The starting design is a nanobody that sits against a largely helical surface of UPF0235 protein Smar_0527, from Thermoprotei, using all three CDRs.

Target sequence: MSENNEVINKILKILQESKDGVIIPIYVKPNSDRDALVLEGDELVFYTTEIPEKGRANAALIRFLSKKVGLPHSKIDIIYGARTRSKKILVRDIDTEKLAEKLTEIISSQ

Starting nanobody: DVQLQESGGGLVQAGGSLRLSCAASGSIDSFLIMGWWRQAPGKEREFVARIVFNGNINLADSVKGRFTISIDSAENTLALQMNRLKPEDTAVYYCFAYRGERYWGQGTQVTVSS

Predicted complex (target, then binder):
């Protein structure tokens, strides 16, 4: 069993489909030594060097996803948890399977 | 071009079993993800089961313990074995595959009578 296939399977269980796009539940850990997306157990965790104030961690998350997934910022919104570490991110104009594939690639290449 | 053709649907009494099959054009092992979705009257299409290439399997909570998904490489088919069927399982069942983009079958009707 490929390790990437185990990772994509877990990501597919995490992602939530909606009428407006695909929802990514993510936990954010600020004040870290780098920006990285990690699968910890059955949870997606975003580490960022930014502080958890004035939307800095939120902005880092959006920039990271935009660059890595290859979608403009206008396709990516925080729809829940703007002031908490547990967030839900809506990503538009992408199929669930394509997003899961891209997230797997990000996690595997870090 | 990818074509998916379902078979095996029909009418069955509650508690019974059905086996759905999906034949794919080309090698079934070429898809990263294959699975089954279903759509009941008046509802949105919902996930039933998927298999990721080389063996990871997910089932919807509502079908765990009753449904089994498998690939038969010799017949080049995806199968869904459905046991202990309930009226709530009544739906059109769609074969699904992903290889860079989504592919859908035409659907097969499963009707479970009380």
């Amino acid at each position: 069993m490929s390790e990437n296939n185990e990772v994509i399977n877990k990501i597919l269980k995490i992602l939530q489909e909606s009428k407006d796009g695909v929802i990514i539940p993510i936990y954010v850990k600020p004040n870290s030594d780098r920006d990285a997306l990690v699968l910890e157990g059955d949870e997606l965790v975003f580490y960022t060097t930014e502080i958890p104030e004035k939307g800095r961690a939120n902005a880092a998350l959006i920039r990271f996803l935009s660059k890595k997934v290859g979608l403009p910022h206008s396709k990516i919104d925080i729809i829940y948890g703007a002031r908490t570490r547990s967030k839900k991110i809506l990503v538009r104009d992408i199929d669930t399977e394509k997003l899961a594939e891209k997230l797997t690639e990000i996690i595997s290449s870090q | 071009d990818v074509q998916l053709q379902e078979s095996g649907g029909g009418l069955v009494q509650a508690g019974g079993s059905l086996r759905l099959s999906c034949a794919a054009s080309g090698s079934i092992d070429s898809f990263l993800i294959m699975g089954w979705w279903r759509q009941a009257p008046g509802k949105e299409r919902e996930f039933v089961a998927r298999i990721v290439f080389n063996g990871n399997i997910n089932l919807a909570d509502s079908v765990k313990g009753r449904f089994t998904i498998s690939i038969d490489s010799a017949e080049n088919t995806l199968a869904l074995q459905m046991n202990r069927l309930k009226p709530e399982d009544t739906a059109v069942y769609y074969c699904f595959a992903y290889r860079g983009e989504r592919y859908w079958g035409q659907g097969t009707q499963v009707t479970v009578s009380s």

With residues numbered sequentially along each chain, rather than by an antibody scheme, CDR2 lies along the target's Asn5, Asn9, Leu12 and Lys13. CDR3 meets its Glu17, Asp95, Glu97, Lys98 and Glu101, and CDR1 bridges the two patches. Every structure and outcome here comes from prediction and scoring of the complex, not from measurement. Substitutions are always in the nanobody, and each design is built on and compared with the incumbent, the best so far.

The first design changes phenylalanine 96 to tryptophan and arginine 102 to asparagine, both in CDR3. Phe96 rests on the target's Glu97, and Arg102 forms salt bridges with its Glu17 and Glu97. The design ranks far worse, and no reliable pose emerges. Removing a positive charge from an acidic patch could be responsible, as could the larger ring.

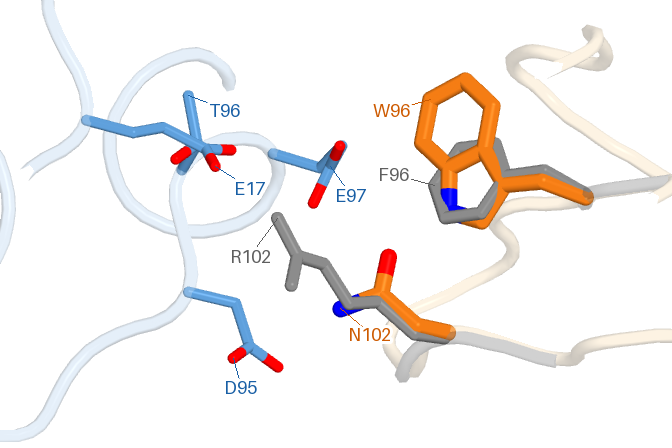
Positions 96 and 102 changed to Trp and Asn, overlaid on the earlier pose near Glu17, Asp95 and Glu97, with old side chains gray, new ones orange and target residues blue. Each close-up shows one of several predicted models, with close polar atoms joined by dashes; the description keeps to bonds found in a majority of the models.

Next comes arginine 50 to tyrosine, alone, at a CDR2 position that leans on the target's Leu12. Predicted affinity is much lower, and the model cannot place the nanobody with confidence. Arg50 evidently matters more than that modest contact suggests, perhaps through its charge or flexibility.

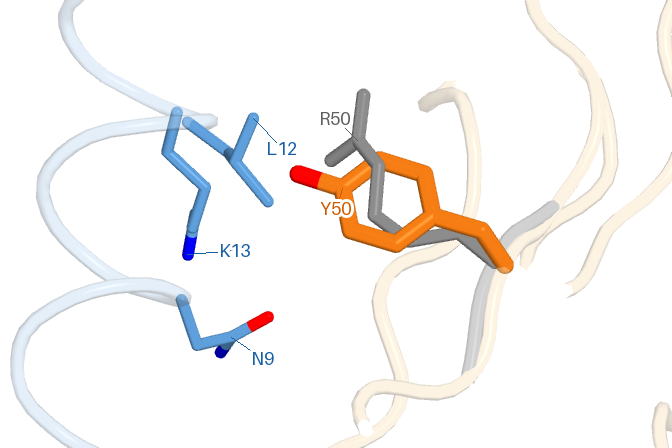
Tyr replacing Arg50, overlaid on the earlier pose beside the target's Asn9, Leu12 and Lys13.

Asparagine 56 to serine shortens a CDR2 side chain that touches the target's Met1 and Asn9. The ranking is essentially unchanged, and the incumbent stays. Serine keeps Asn9 and gives up Met1, so the contact with the chain's tip seems dispensable.

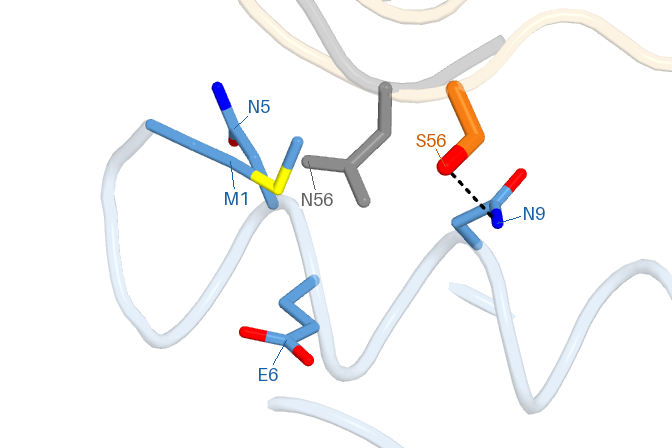
Ser replacing Asn56 near the target's Met1, Asn5 and Asn9.

Isoleucine 33 to leucine is paired with arginine 50 to histidine. Ile33, in CDR1, lies against the target's Leu12 and Glu97, and Arg50 against Leu12. The pair is inferior by the score. Leu33 keeps the same partners, but His50 only grazes Leu12, and the nanobody's Phe53 trades its backbone hydrogen bond to Asn5 for simple packing. The shorter, mostly neutral histidine is a plausible but unisolated cause.

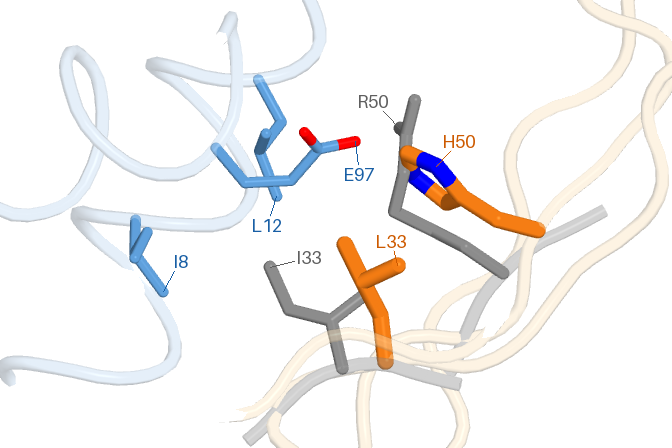
Leu33 and His50 replacing Ile and Arg near the target's Ile8, Leu12 and Glu97.

Another design combines leucine 32 to tryptophan, arginine 50 to glycine and asparagine 58 to phenylalanine. On the target, Leu32 contacts Glu101, Arg50 contacts Leu12, and Asn58 hydrogen-bonds to Asn9 while touching Lys13. The result is a large predicted loss with no dependable pose. Losing the arginine may be enough, although either new ring could contribute.

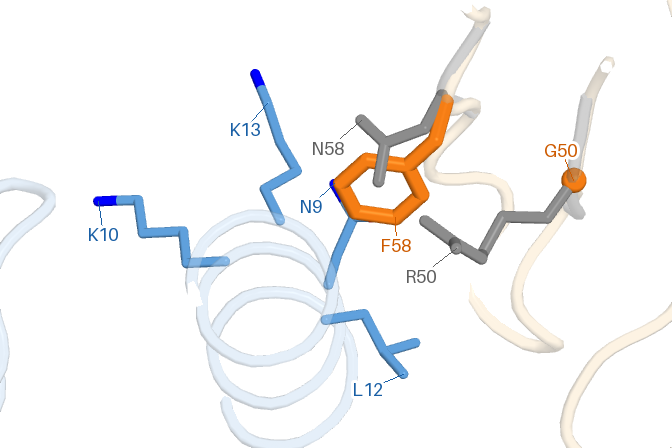
Phe58 and Gly50 replacing Asn and Arg, overlaid on the earlier pose by the target's Asn9, Leu12 and Lys13.

Within CDR2, valine 52 to leucine and phenylalanine 53 to asparagine now accompany asparagine 56 to serine. Val52 sits on the target's Asn5 and Asn9, Phe53 bonds to Asn5 through its backbone, and Asn56 touches Met1 and Asn9. This is a better predicted binder and becomes the incumbent. Leu52 reaches Leu12 as well as Asn9, Asn53 hydrogen-bonds to Asn5, and the neighboring Asn54 settles against Asn5. Since Ser56 was neutral alone, the gain probably comes from leucine meeting leucine, a polar residue meeting a polar surface, or both.

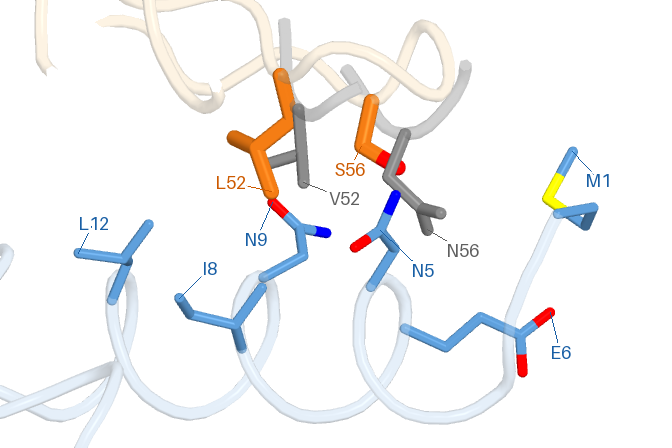
Leu52 and Ser56 replacing Val and Asn along the target's Asn5, Asn9 and Leu12.

Isoleucine 33 to alanine trims a side chain now resting on the target's Glu97. The design is superior by the score and is carried forward. Ala33 hardly reaches Glu97, but its neighbors rearrange: the nanobody's Leu32 leaves Glu101 for Ile8 and Leu12, and framework Phe47 meets Glu17, while Arg50 leaves Leu12 and Asn54 leaves Asn5. Less bulk seems to let the nanobody reseat, giving Leu32 hydrophobic partners.

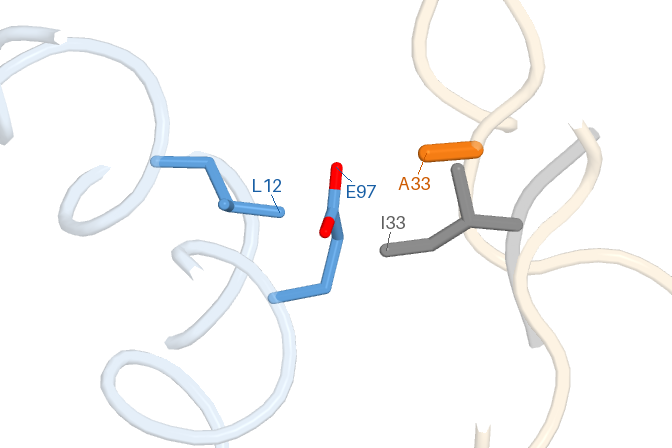
Ala replacing Ile33 near the target's Leu12 and Glu97.

Then come arginine 50 to leucine and glycine 100 to tyrosine. In this incumbent, Arg50 forms salt bridges with the target's Glu17 and Glu97, and the backbone of Gly100 in CDR3 hydrogen-bonds to its Lys98. The design ranks far worse, with its placement uncertain. Leucine cannot pair with acids, and tyrosine may crowd or strain the loop.

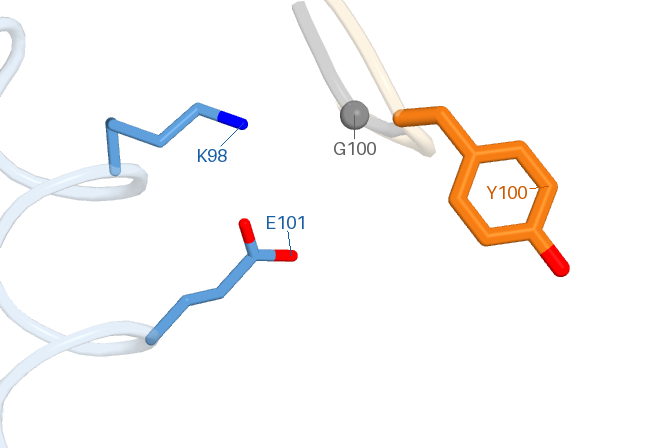
Tyr replacing Gly100, overlaid on the earlier pose near the target's Lys98 and Glu101.

Alanine 33 to glycine, leucine 52 to asparagine and asparagine 58 to tyrosine arrive together. Ala33 just brushes the target's Glu97, Leu52 covers its Asn9 and Leu12, and Asn58 skims Leu12 and Lys13. Predicted affinity is lower. Gly33 and Tyr58 find no steady partner, Asn52 keeps only Leu12, and Arg50 loses its salt bridge to Glu97, which Leu32 now touches. Weaker packing and lost charge pairing may both count.

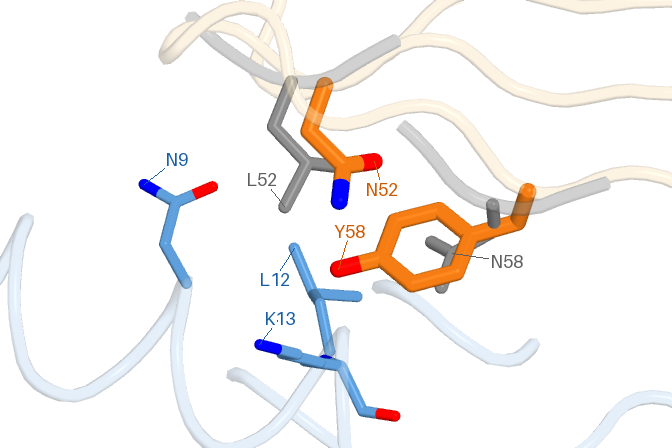
Asn52 and Tyr58 replacing Leu and Asn beside the target's Asn9, Leu12 and Lys13.

Asparagine 53 to glycine removes a side chain from a residue now hydrogen-bonded to the target's Asn5 and Asn9. This is a poorer predicted binder. Gly53 makes no lasting contact, and added packing of Arg50 on Glu97 does not compensate. The lost bonding is the likely cost, possibly along with a floppier loop.

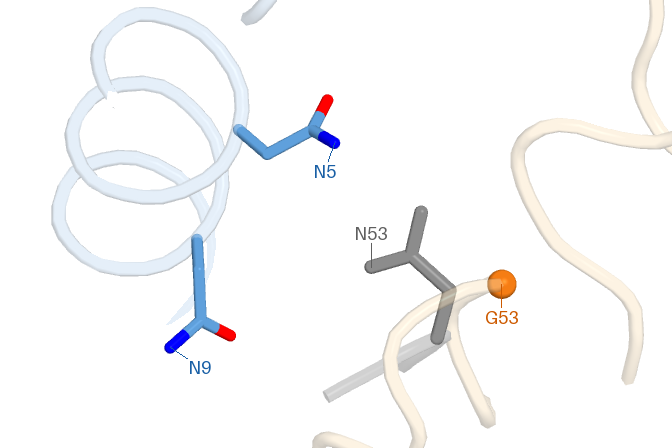
Gly replacing Asn53 opposite the target's Asn5 and Asn9.

The next design takes asparagine 54 to aspartate and asparagine 58 to glutamine, both in CDR2. Asn54 lies on the target's Asn9, while Asn58 is only lightly in touch with Leu12 and Lys13. It ranks better and takes over as incumbent. Asp54 keeps Asn9 and adds a salt bridge to Lys13, and the longer Gln58 hydrogen-bonds to the backbone of Leu12. The nanobody's Ser56 also bonds to Lys13, and framework Trp37 meets Glu17. Complementary charge and extra reach both make sense, but their shares cannot be separated.

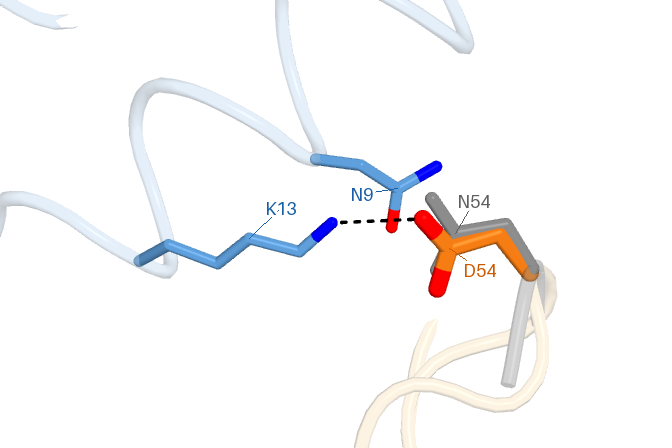
Asp replacing Asn54 beside the target's Asn9 and Lys13.

Serine 56 to glycine removes the hydroxyl from a residue bonded to the target's Lys13. The score is about level, so Ser56 stays. Glycine scarcely contacts the lysine, suggesting that the bond adds little, perhaps because Asp54 already engages that residue.

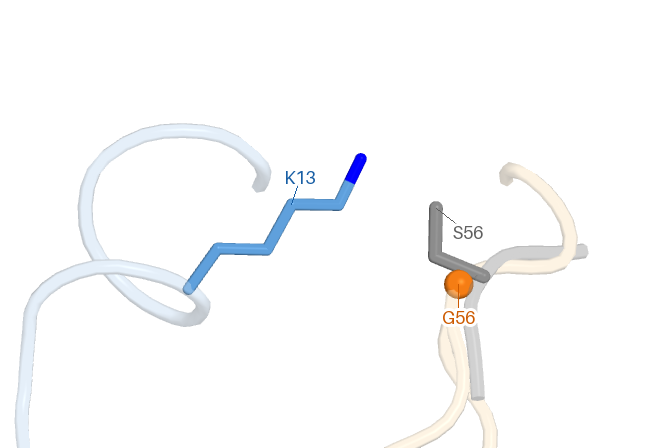
Gly replacing Ser56 near the target's Lys13.

Back in CDR3, phenylalanine 96 to tryptophan is combined with tyrosine 98 to lysine. Phe96 contacts the target's Glu97, while Tyr98 spreads across Glu97, Lys98 and Glu101 and hydrogen-bonds to Glu101. The design is far inferior by the score and yields no trustworthy pose. Despite the nearby acids, lysine may be a poor substitute for a broad ring, though Trp96 also featured in an earlier large loss.

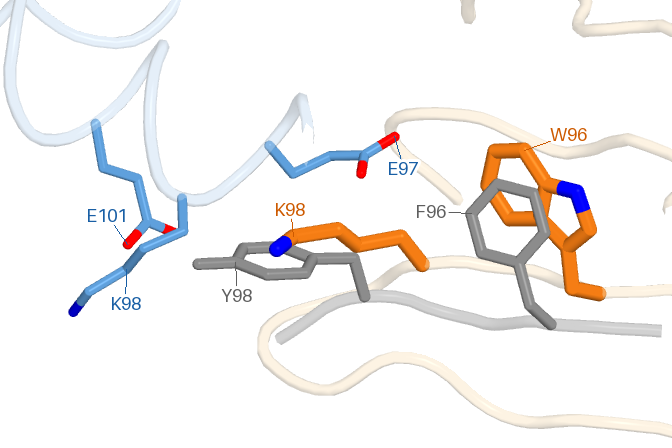
Lys98 and Trp96 replacing Tyr and Phe by the target's Glu97, Lys98 and Glu101.

Leucine 32 to threonine, arginine 50 to tyrosine and asparagine 53 to leucine follow as a set. The old residues supply, respectively, packing on the target's Ile8 and Leu12, salt bridges to Glu17 and Glu97, and hydrogen bonds to Asn5 and Asn9. Predicted affinity falls sharply. Thr32 and Leu53 hold no steady contact, and Leu52 and Asp54 slip off Asn9. Tyr50 touches Glu17 and bonds to the Leu12 backbone, and Gln58 bonds to that of Leu15, but these apparently cannot replace what is lost.

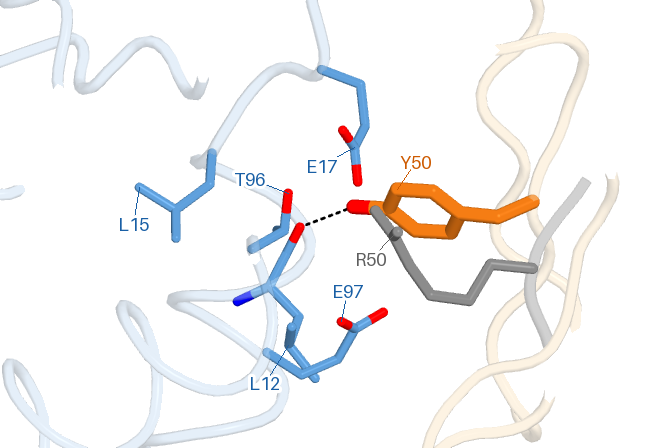
Tyr replacing Arg50 among the target's Leu12, Leu15, Glu17 and Glu97.

Asparagine 53 to serine puts a shorter polar group at the position bonded to the target's Asn5 and Asn9. The design ranks about the same, and the incumbent is retained. Ser53 keeps the bond to Asn9, although Leu52 loses its contact there. Set beside glycine, this suggests that a small hydrogen-bonding side chain is sufficient.

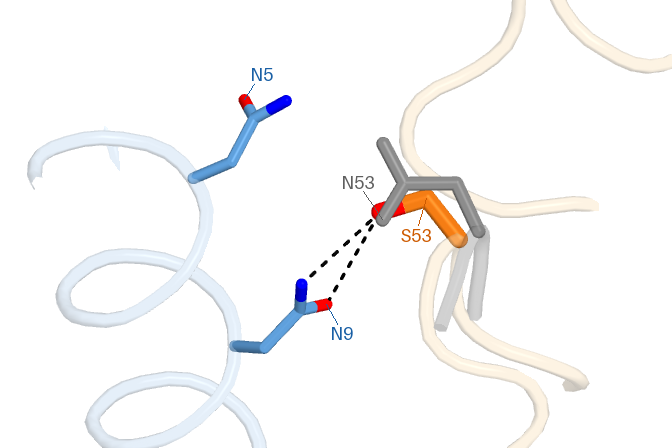
Ser replacing Asn53 opposite the target's Asn5 and Asn9.

Aspartate 54 to glycine comes with tyrosine 98 to arginine and glycine 100 to proline. Asp54 pairs with the target's Lys13, Tyr98 covers its Glu97, Lys98 and Glu101, and Gly100 bonds to Lys98 through the backbone. This is a much poorer predicted binder, without a well-defined pose. Any of the substitutions could be responsible, since a salt bridge and a ring disappear while proline constrains the loop.

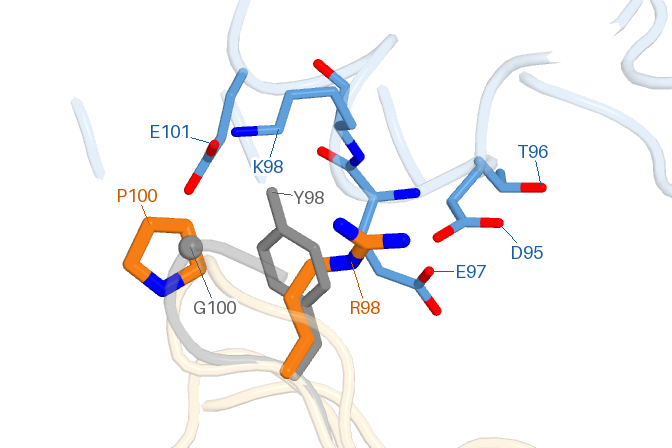
Arg98 and Pro100 replacing Tyr and Gly, overlaid on the earlier pose near the target's Glu97, Lys98 and Glu101.

The best design overall is therefore the incumbent carrying Ala33, Leu52, Asn53, Asp54, Ser56 and Gln58. It ranks far better than the start, and its interface is confidently predicted.

Final nanobody: DVQLQESGGGLVQAGGSLRLSCAASGSIDSFLAMGWWRQAPGKEREFVARILNDGSIQLADSVKGRFTISIDSAENTLALQMNRLKPEDTAVYYCFAYRGERYWGQGTQVTVSS

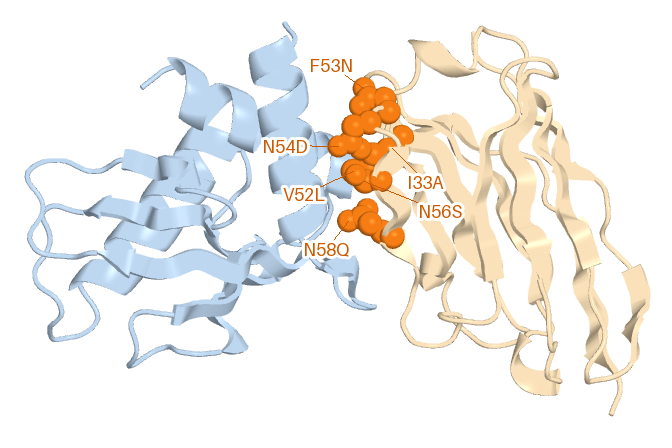
The whole final complex, with the target pale blue, the nanobody pale orange and side chains that differ from the start as orange spheres.

Against this target, the predictions favor positive charge facing the acidic patch: the nanobody's Arg50 pairs with Glu17 and Glu97, and its Arg102 with Asp95 and Glu97. Every design replacing Arg50 ranks worse. They also favor leucines at nanobody positions 32 and 52 over the target's Leu12, with a small alanine at 33 apparently making room. Along that helix, the preferred binder offers asparagine or serine at 53 for Asn9, aspartate at 54 for Lys13, and glutamine at 58 for the Leu12 backbone, while position 56 is tolerant.

In CDR3, the predictions favor keeping Phe96, Tyr98 and Gly100 against the target's Glu97, Lys98 and Glu101, though these positions were only changed in combination. What they disfavor is losing the arginines, stripping the polar side chain from 53, and, less certainly, adding bulky rings at 32, 58, 96 or 100 or trading Tyr98 for a basic residue.